# Reading a binder surface on a histone acetyltransferase, swap by swap

The target is a histone acetyltransferase, possibly just one domain of it, and the binder is a 91-residue minibinder.

Target sequence: MKVNIADLHPTQLYLSEKKLQDIQMLYQSAETNQVDPISILAFGDCLLITDGHHRAYQALLAGRDTISAEWDRDGGDELYHLYAQACEERKIYSVFDLEDRILAQDGYEAKWYNWCDGFNQAATLLLKR

Starting binder: MSLKERIRRRRDEKMEEVFEAAEDMPEKEQDQLEALMSNLSSIIDRMLRLDDFTESLYRQVADVYRERFEALFGDDEELFELFLDMLDFED

Every structure and every effect described here is computed; nothing has been tested at the bench.

## Ser38Asp

The first step swaps Ser38, in the binder's helix 2, for Asp, and the result is a better predicted binder. Ser38 makes a backbone hydrogen bond to the target's Arg90 and another hydrogen bond to its Trp115. Asp38 keeps the Trp115 bond and forms a salt bridge with Arg90. A negative charge facing a positive one probably explains the gain. Asp38 is carried forward into the template.

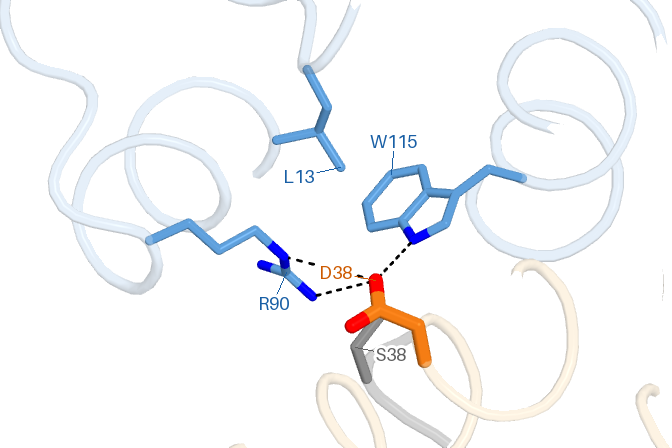
Close-up of Ser38Asp with target residues Leu13, Arg90 and Trp115; the old side chain is gray, the new one orange and the target blue. Dashes in these pictures mark polar contacts in a single prediction; the text counts only contacts that most of the models share.

## Gln32Phe, Leu50Ser, Tyr65Val and Leu72Ala

These four swaps together are predicted to be strongly deleterious, so the template stands. In it, binder Gln32 makes a backbone hydrogen bond to target Asn114, Leu50 packs against Arg129, Tyr65 lies on Ala122, and Leu72 has only slight contact with Asn114. The new complex isn't modelled confidently enough to read its contacts, and the loss can't be pinned on any one swap.

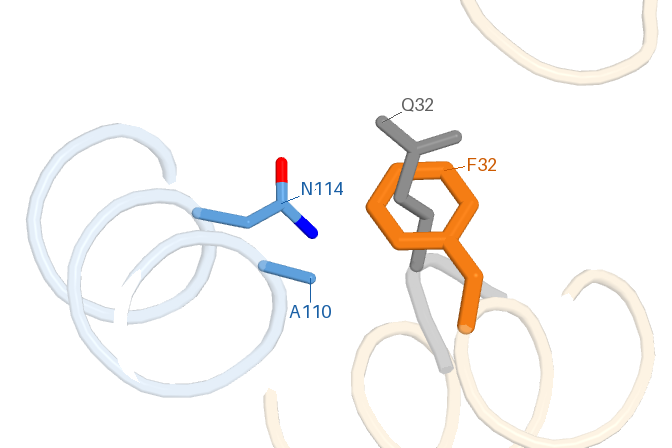
Close-up of Gln32Phe with target residues Ala110 and Asn114.

## Ala35Met

Lengthening Ala35, on helix 2, to Met gives a poorer predicted binder, and Ala35 stays. Ala35 sits against the target's Lys111 and Asn114. Met35 keeps Lys111, loses Asn114 and reaches Tyr14 and Trp115, while the neighboring binder residue Glu34 loses its salt bridge with Lys111. More contact isn't better here, perhaps because the bulkier side chain disturbs its surroundings.

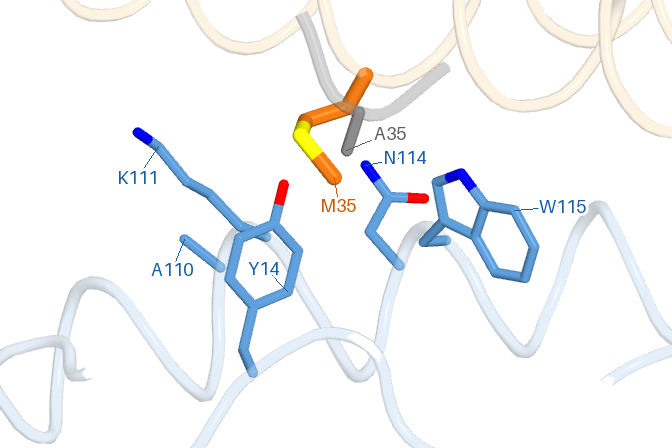
Close-up of Ala35Met with target residues Tyr14, Ala110, Lys111, Asn114 and Trp115.

## Asn39Ser

Predicted affinity is much higher when Asn39, also on helix 2, becomes Ser. Asn39 hydrogen-bonds to the backbone of target Trp115 and packs on Trp115 and Phe119. Ser39 keeps the bond and the Trp115 packing, and adds a hydrogen bond to the backbone of Phe119 in place of packing there. Nearby, binder Ala35 now also touches Trp115. A small polar side chain seems to suit this spot. Ser39 joins Asp38 in the template.

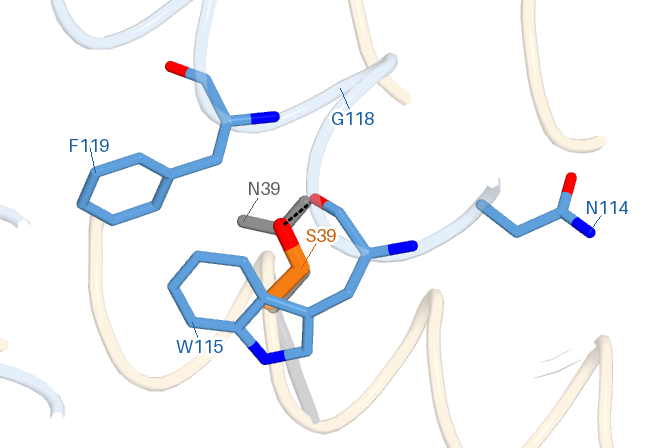
Close-up of Asn39Ser with target residues Asn114, Trp115, Gly118 and Phe119.

## Arg46Met

Replacing Arg46, further along helix 2, with Met is predicted to be neutral, and the template keeps Arg46. Arg46 packs on the target's Leu82 and Leu126; Met46 covers Leu82, Gln85, Ala86 and Phe119. Against that, Ser39 loses its hydrogen bond to the Phe119 backbone. The patch is largely nonpolar, which may be why giving up the charge costs nothing.

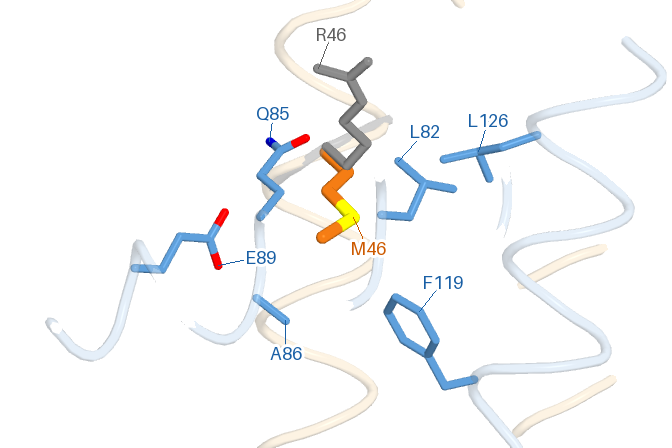
Close-up of Arg46Met with target residues Leu82, Gln85, Ala86, Glu89, Phe119 and Leu126.

## Ala35Trp, Leu50Met, Tyr65Thr and Leu72Tyr

This set underperforms the template badly in silico and is dropped. Before the change, Ala35 packs on target Lys111 and Trp115, Leu50 on Arg129, and Tyr65 on Gly118 and Ala122, with a hydrogen bond to the backbone of Phe119. The model doesn't settle on a reliable complex afterward. Trp35 is far larger than the Ala it replaces, which may contribute, but the swaps can't be separated.

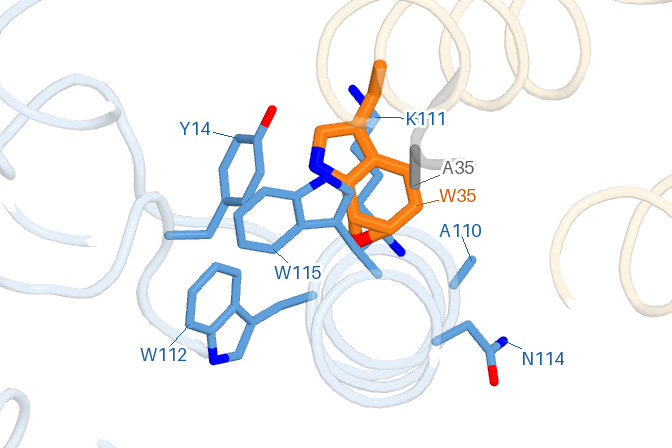
Close-up of Ala35Trp with target residues Tyr14, Ala110, Lys111, Trp112, Asn114 and Trp115.

## Asp38Ala, Arg46Leu, Leu50Lys and Asp52Gln

Predicted binding is reduced by this combination, and the template is unchanged. Ala38 loses the salt bridge with target Arg90 and the hydrogen bond to Trp115, leaving only slight contact with either. In the loop after helix 2, Gln52 gives up Asp52's salt bridge with Arg129 for a hydrogen bond to the backbone of Leu126, and Lys50 no longer packs on Arg129. Leu46 still packs on Leu82, and now on Gln85 and Phe119. Lost charge pairing is a plausible cause, though the blame remains shared.

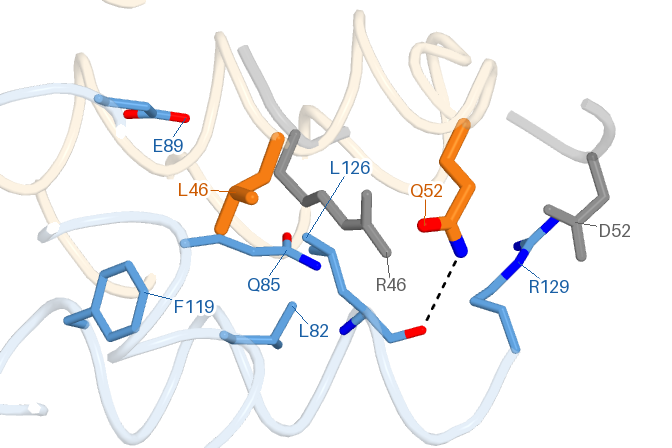
Close-up of Arg46Leu and Asp52Gln with target residues Leu82, Gln85, Glu89, Phe119, Leu126 and Arg129.

## Ser42Gly, Arg49Val, Leu50His and Leu57Ile

Together these make a far poorer predicted binder, so none is kept. Gly42 has no side chain to replace Ser42's hydrogen bond to target Arg90, and Val49 can't form the salt bridge that Arg49 makes with Glu89. His50 only grazes Arg129, and Ile57, on helix 3, keeps Arg129 but loses Leu125. The lost polar and charged contacts probably matter, in proportions this step can't reveal.

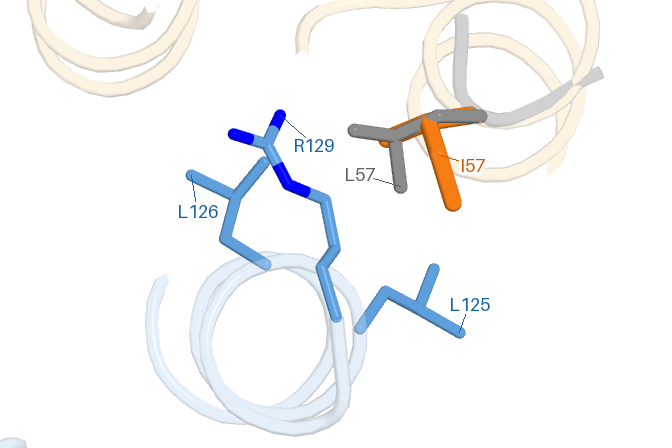
Close-up of Leu57Ile with target residues Leu125, Leu126 and Arg129.

## Leu36Lys, Arg49Tyr, Val64Asp and Tyr65Phe

Here too the predicted effect is strongly deleterious, and the template holds. Arg49's salt bridge with target Glu89 disappears, as do Val64's packing on Gln121 and Tyr65's contacts with Gly118, Ala122 and the Phe119 backbone. None of the four new side chains keeps a steady contact with the target. Asp64 puts a charge where a nonpolar side chain had packed, a likely but unproven contributor.

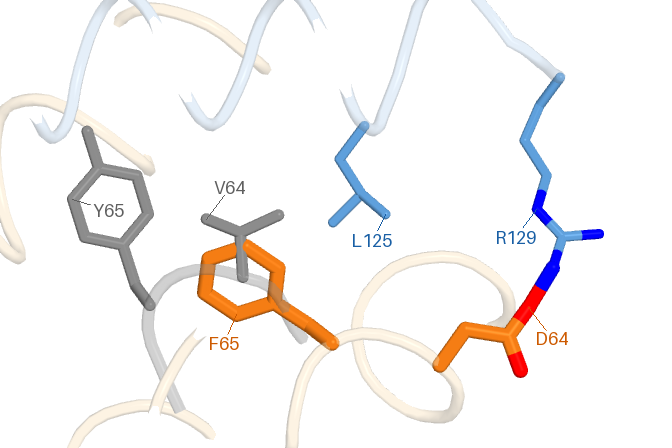
Close-up of Tyr65Phe and Val64Asp, with the old binder laid onto the new pose and target residues Leu125 and Arg129.

## Ser39Tyr, Ser42Val, Arg49His and Leu50Ala

Predicted affinity is far lower with these four swaps, which are discarded. The template's Ser39 hydrogen-bonds to the backbones of target Trp115 and Phe119, Ser42 bonds to Arg90, and Arg49 pairs with Glu89. The new complex is too uncertain to interpret. Tyr39 is much bulkier than Ser39 and may fit poorly, but it isn't tested alone.

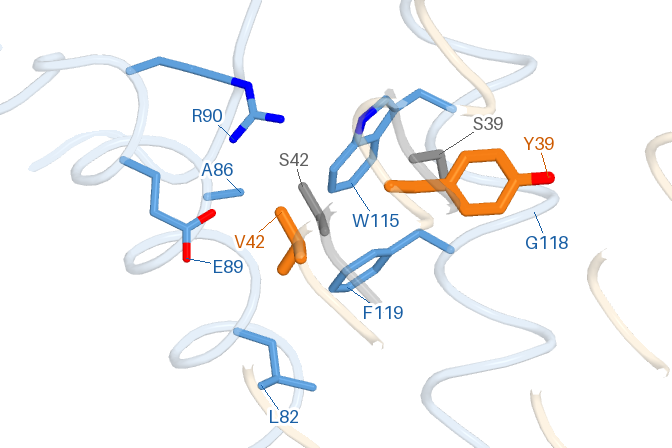
Close-up of Ser39Tyr and Ser42Val with target residues Leu82, Ala86, Glu89, Arg90, Trp115, Gly118 and Phe119.

## Lys28Arg

At Lys28, near the start of helix 2, a swap to Arg leaves predicted binding unchanged, and Lys28 remains. Lys28 has little contact with target Ala110. Arg28 packs on it and hydrogen-bonds to the backbone of Asp106. The contacts don't explain why this visible gain brings no predicted benefit.

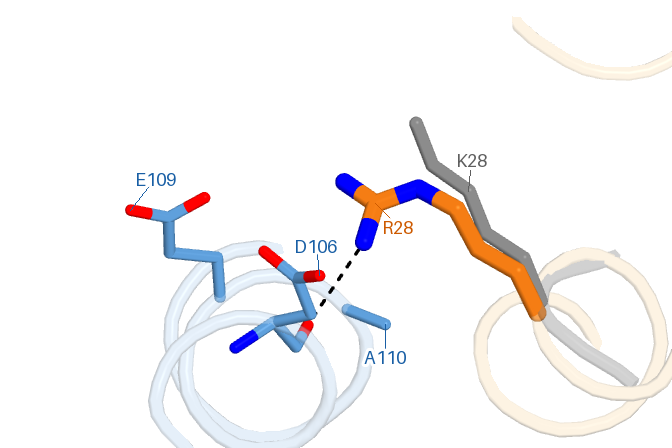
Close-up of Lys28Arg with target residues Asp106, Glu109 and Ala110.

## Leu36Val, Ser42Thr, Ile43Met and Arg46Met

All on helix 2, these four swaps outperform the template in silico and are carried forward together. Thr42 keeps the hydrogen bond to target Arg90 and adds packing on Ala86 and Trp115. Met43 holds the same Phe119, Ala122 and Ala123 surface as Ile43, and Met46 spreads over Leu82, Gln85, Ala86 and Phe119. Val36, like Leu36, has little contact with Asn114. Added nonpolar cover may explain the gain. Arg46Met alone was neutral, so the benefit must come from the other swaps or from the combination.

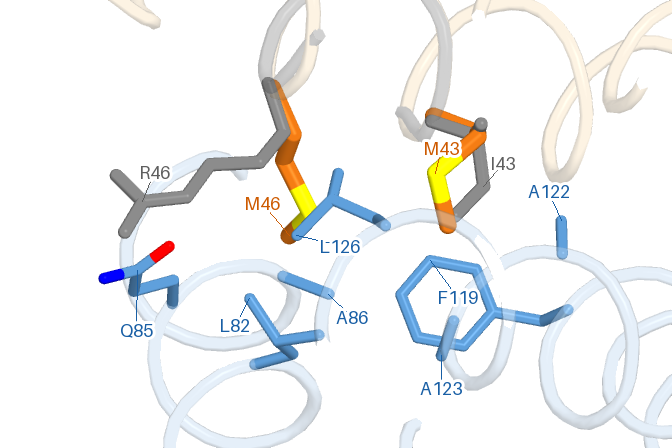
Close-up of Arg46Met and Ile43Met with target residues Leu82, Gln85, Ala86, Phe119, Ala122, Ala123 and Leu126.

## Asp31Glu, Asp38Met, Asp52Glu and Tyr65Thr

Measured against the new template, this group is a far poorer predicted binder and goes no further. The template pairs Asp31 with target Lys111, Asp38 with Arg90 and Asp52 with Arg129, while Tyr65 bonds to the Phe119 backbone. No trustworthy complex emerges to show what replaces them. Met38 cannot pair with Arg90, one plausible cost among several.

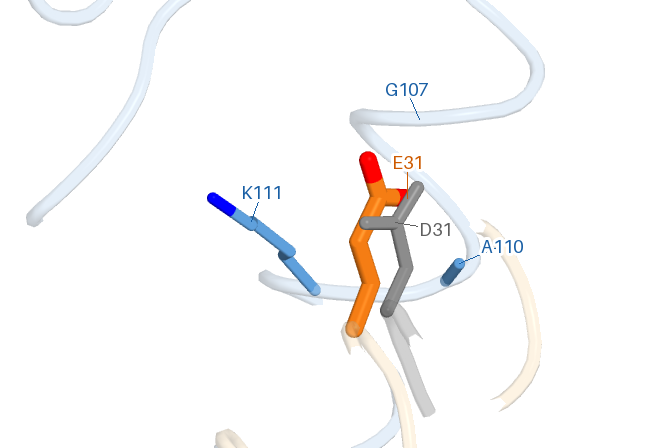
Close-up of Asp31Glu with target residues Gly107, Ala110 and Lys111.

## Ala35Ser, Ser39Ala, Leu57Ile and Arg68Lys

This set is predicted to be neutral, and the template is retained. Ser35 gains hydrogen bonds to the backbones of target Lys111 and Trp115, whereas Ala39 loses the one Ser39 made to Trp115 but still packs there. Ile57 trades Arg129 for Leu126 beside Leu125, and Lys68 forms a salt bridge with Asp117. Gains and losses may offset one another; all four replacements are modest in size.

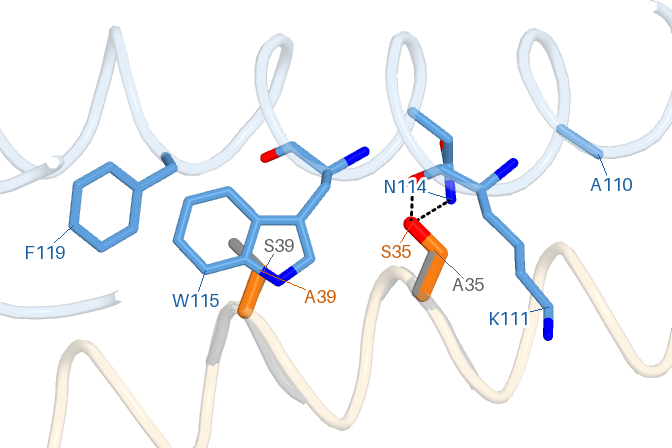
Close-up of Ala35Ser and Ser39Ala with target residues Ala110, Lys111, Asn114, Trp115 and Phe119.

## Glu34Asp

Shortening Glu34 to Asp has essentially no effect on predicted affinity, so Glu34 stays. Glu34's salt bridge with target Lys111 shrinks to a slight contact, and binder Asp31 loses its own salt bridge with the same lysine. The model apparently places little weight on these pairings.

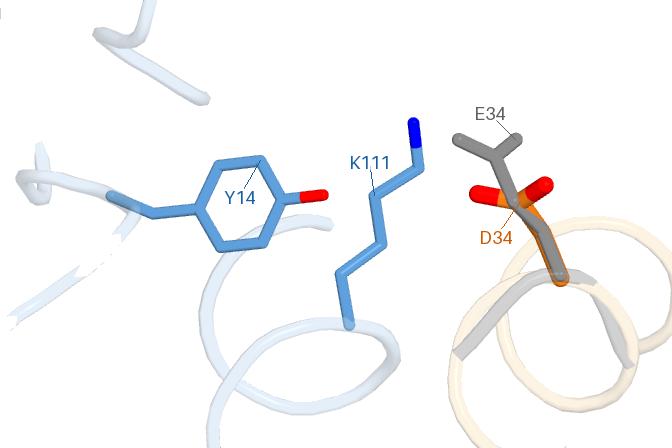
Close-up of Glu34Asp with target residues Tyr14 and Lys111.

## Asp38Tyr, Met46Phe, Leu57Tyr and Val61Tyr

Adding three tyrosines and a phenylalanine is predicted to be strongly deleterious, and the template survives. Tyr38 loses the salt bridge with target Arg90 and the hydrogen bond to Trp115. Phe46 touches the same residues as Met46, Tyr57 loses Leu125, and Tyr61 gains Leu126. The missing charge at position 38 is a reasonable suspect, but not an isolated one.

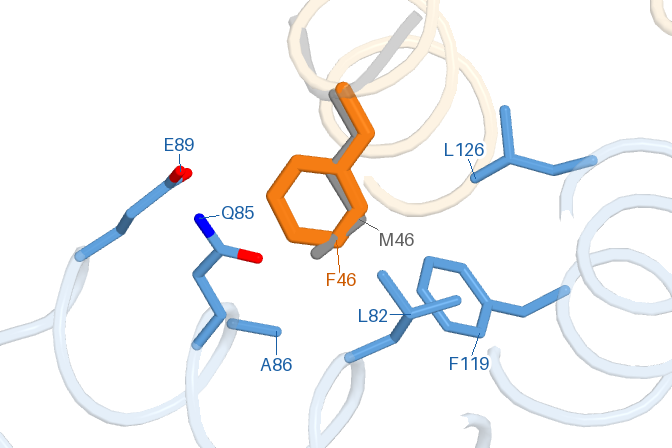
Close-up of Met46Phe with target residues Leu82, Gln85, Ala86, Glu89, Phe119 and Leu126.

## Asp31Glu, Ala35Val, Asp38Gly and Asp52Glu

Predicted binding is greatly reduced by this combination, which is rejected. Gly38 retains only a backbone hydrogen bond to target Arg90, without the salt bridge or the Trp115 bond. Glu31 barely meets Lys111, and Val35 loses Asn114. Glu52, by contrast, keeps its salt bridge with Arg129. Loss of the side chain at position 38 may weigh most, though the step can't prove it.

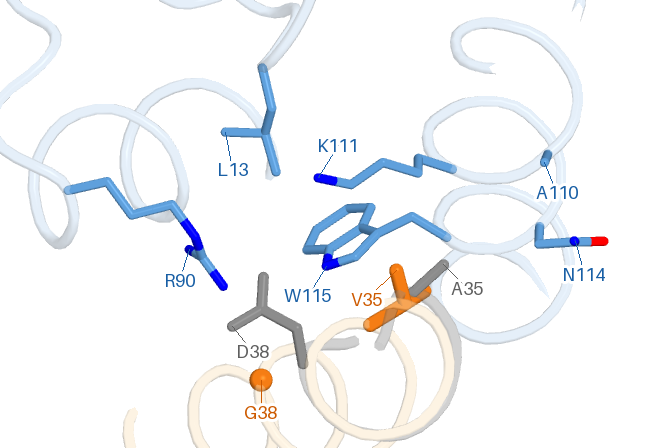
Close-up of Ala35Val and Asp38Gly with target residues Leu13, Arg90, Ala110, Lys111, Asn114 and Trp115.

## Glu34His, Ser39Thr, Met43Arg and Val64Ala

The last set is a far poorer predicted binder than the template, which again stays. Met43 packs on target Phe119, Ala122 and Ala123, and Val64 on Gly118 and Gln121. The altered complex can't be modelled with confidence. Arg43 would bring a charge to a nonpolar surface, a likely problem, but the other three swaps may share the blame.

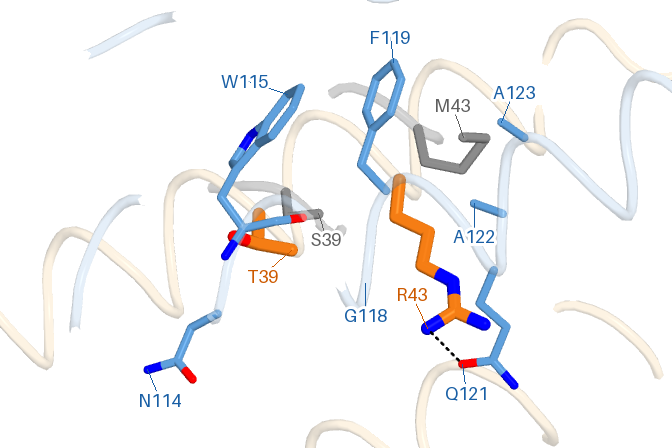
Close-up of Met43Arg and Ser39Thr with target residues Asn114, Trp115, Gly118, Phe119, Gln121, Ala122 and Ala123.

## The design that comes out ahead

The best predicted binder is the template set by the Leu36Val, Ser42Thr, Ile43Met and Arg46Met step, which also carries Ser38Asp and Asn39Ser. It is a far better predicted binder than the starting design.

Final binder: MSLKERIRRRRDEKMEEVFEAAEDMPEKEQDQLEAVMDSLSTMIDMMLRLDDFTESLYRQVADVYRERFEALFGDDEELFELFLDMLDFED

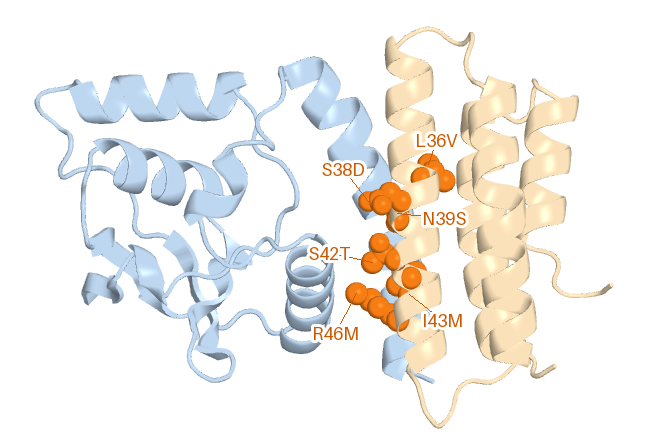
The whole final complex, with the target in pale blue, the binder in pale orange and the side chains that differ from the start as orange spheres.

## What this target wants from a binder

The predictions favor a helix 2 that matches charge at its polar contacts and stays nonpolar where the target is greasy. Position 38 has the clearest charge lesson: Asp, facing target Arg90 and Trp115, improves on Ser by itself, and every set that removes it does worse. Position 39 favors a small side chain beside Trp115. Ser clearly beats Asn, Ala is tolerated within a neutral set, and Tyr and Thr appear only in failing ones. Position 35 also favors something small, since Met alone is worse.

Positions 43 and 46 face Phe119 and its nonpolar neighbors, where Met serves well; a charge at 43 is best avoided, though Arg was tried only in company. Thr42 combines a hydrogen bond to Arg90 with packing, but its own share of the gain is unknown. Arg49, opposite Glu89, and Tyr65, near Phe119, are sensible to keep, because every set that changes either one fares far worse. Neither was tested alone.

Contacts aren't a score in themselves. Arg28 gains some and Asp34 loses some, yet neither shifts the prediction.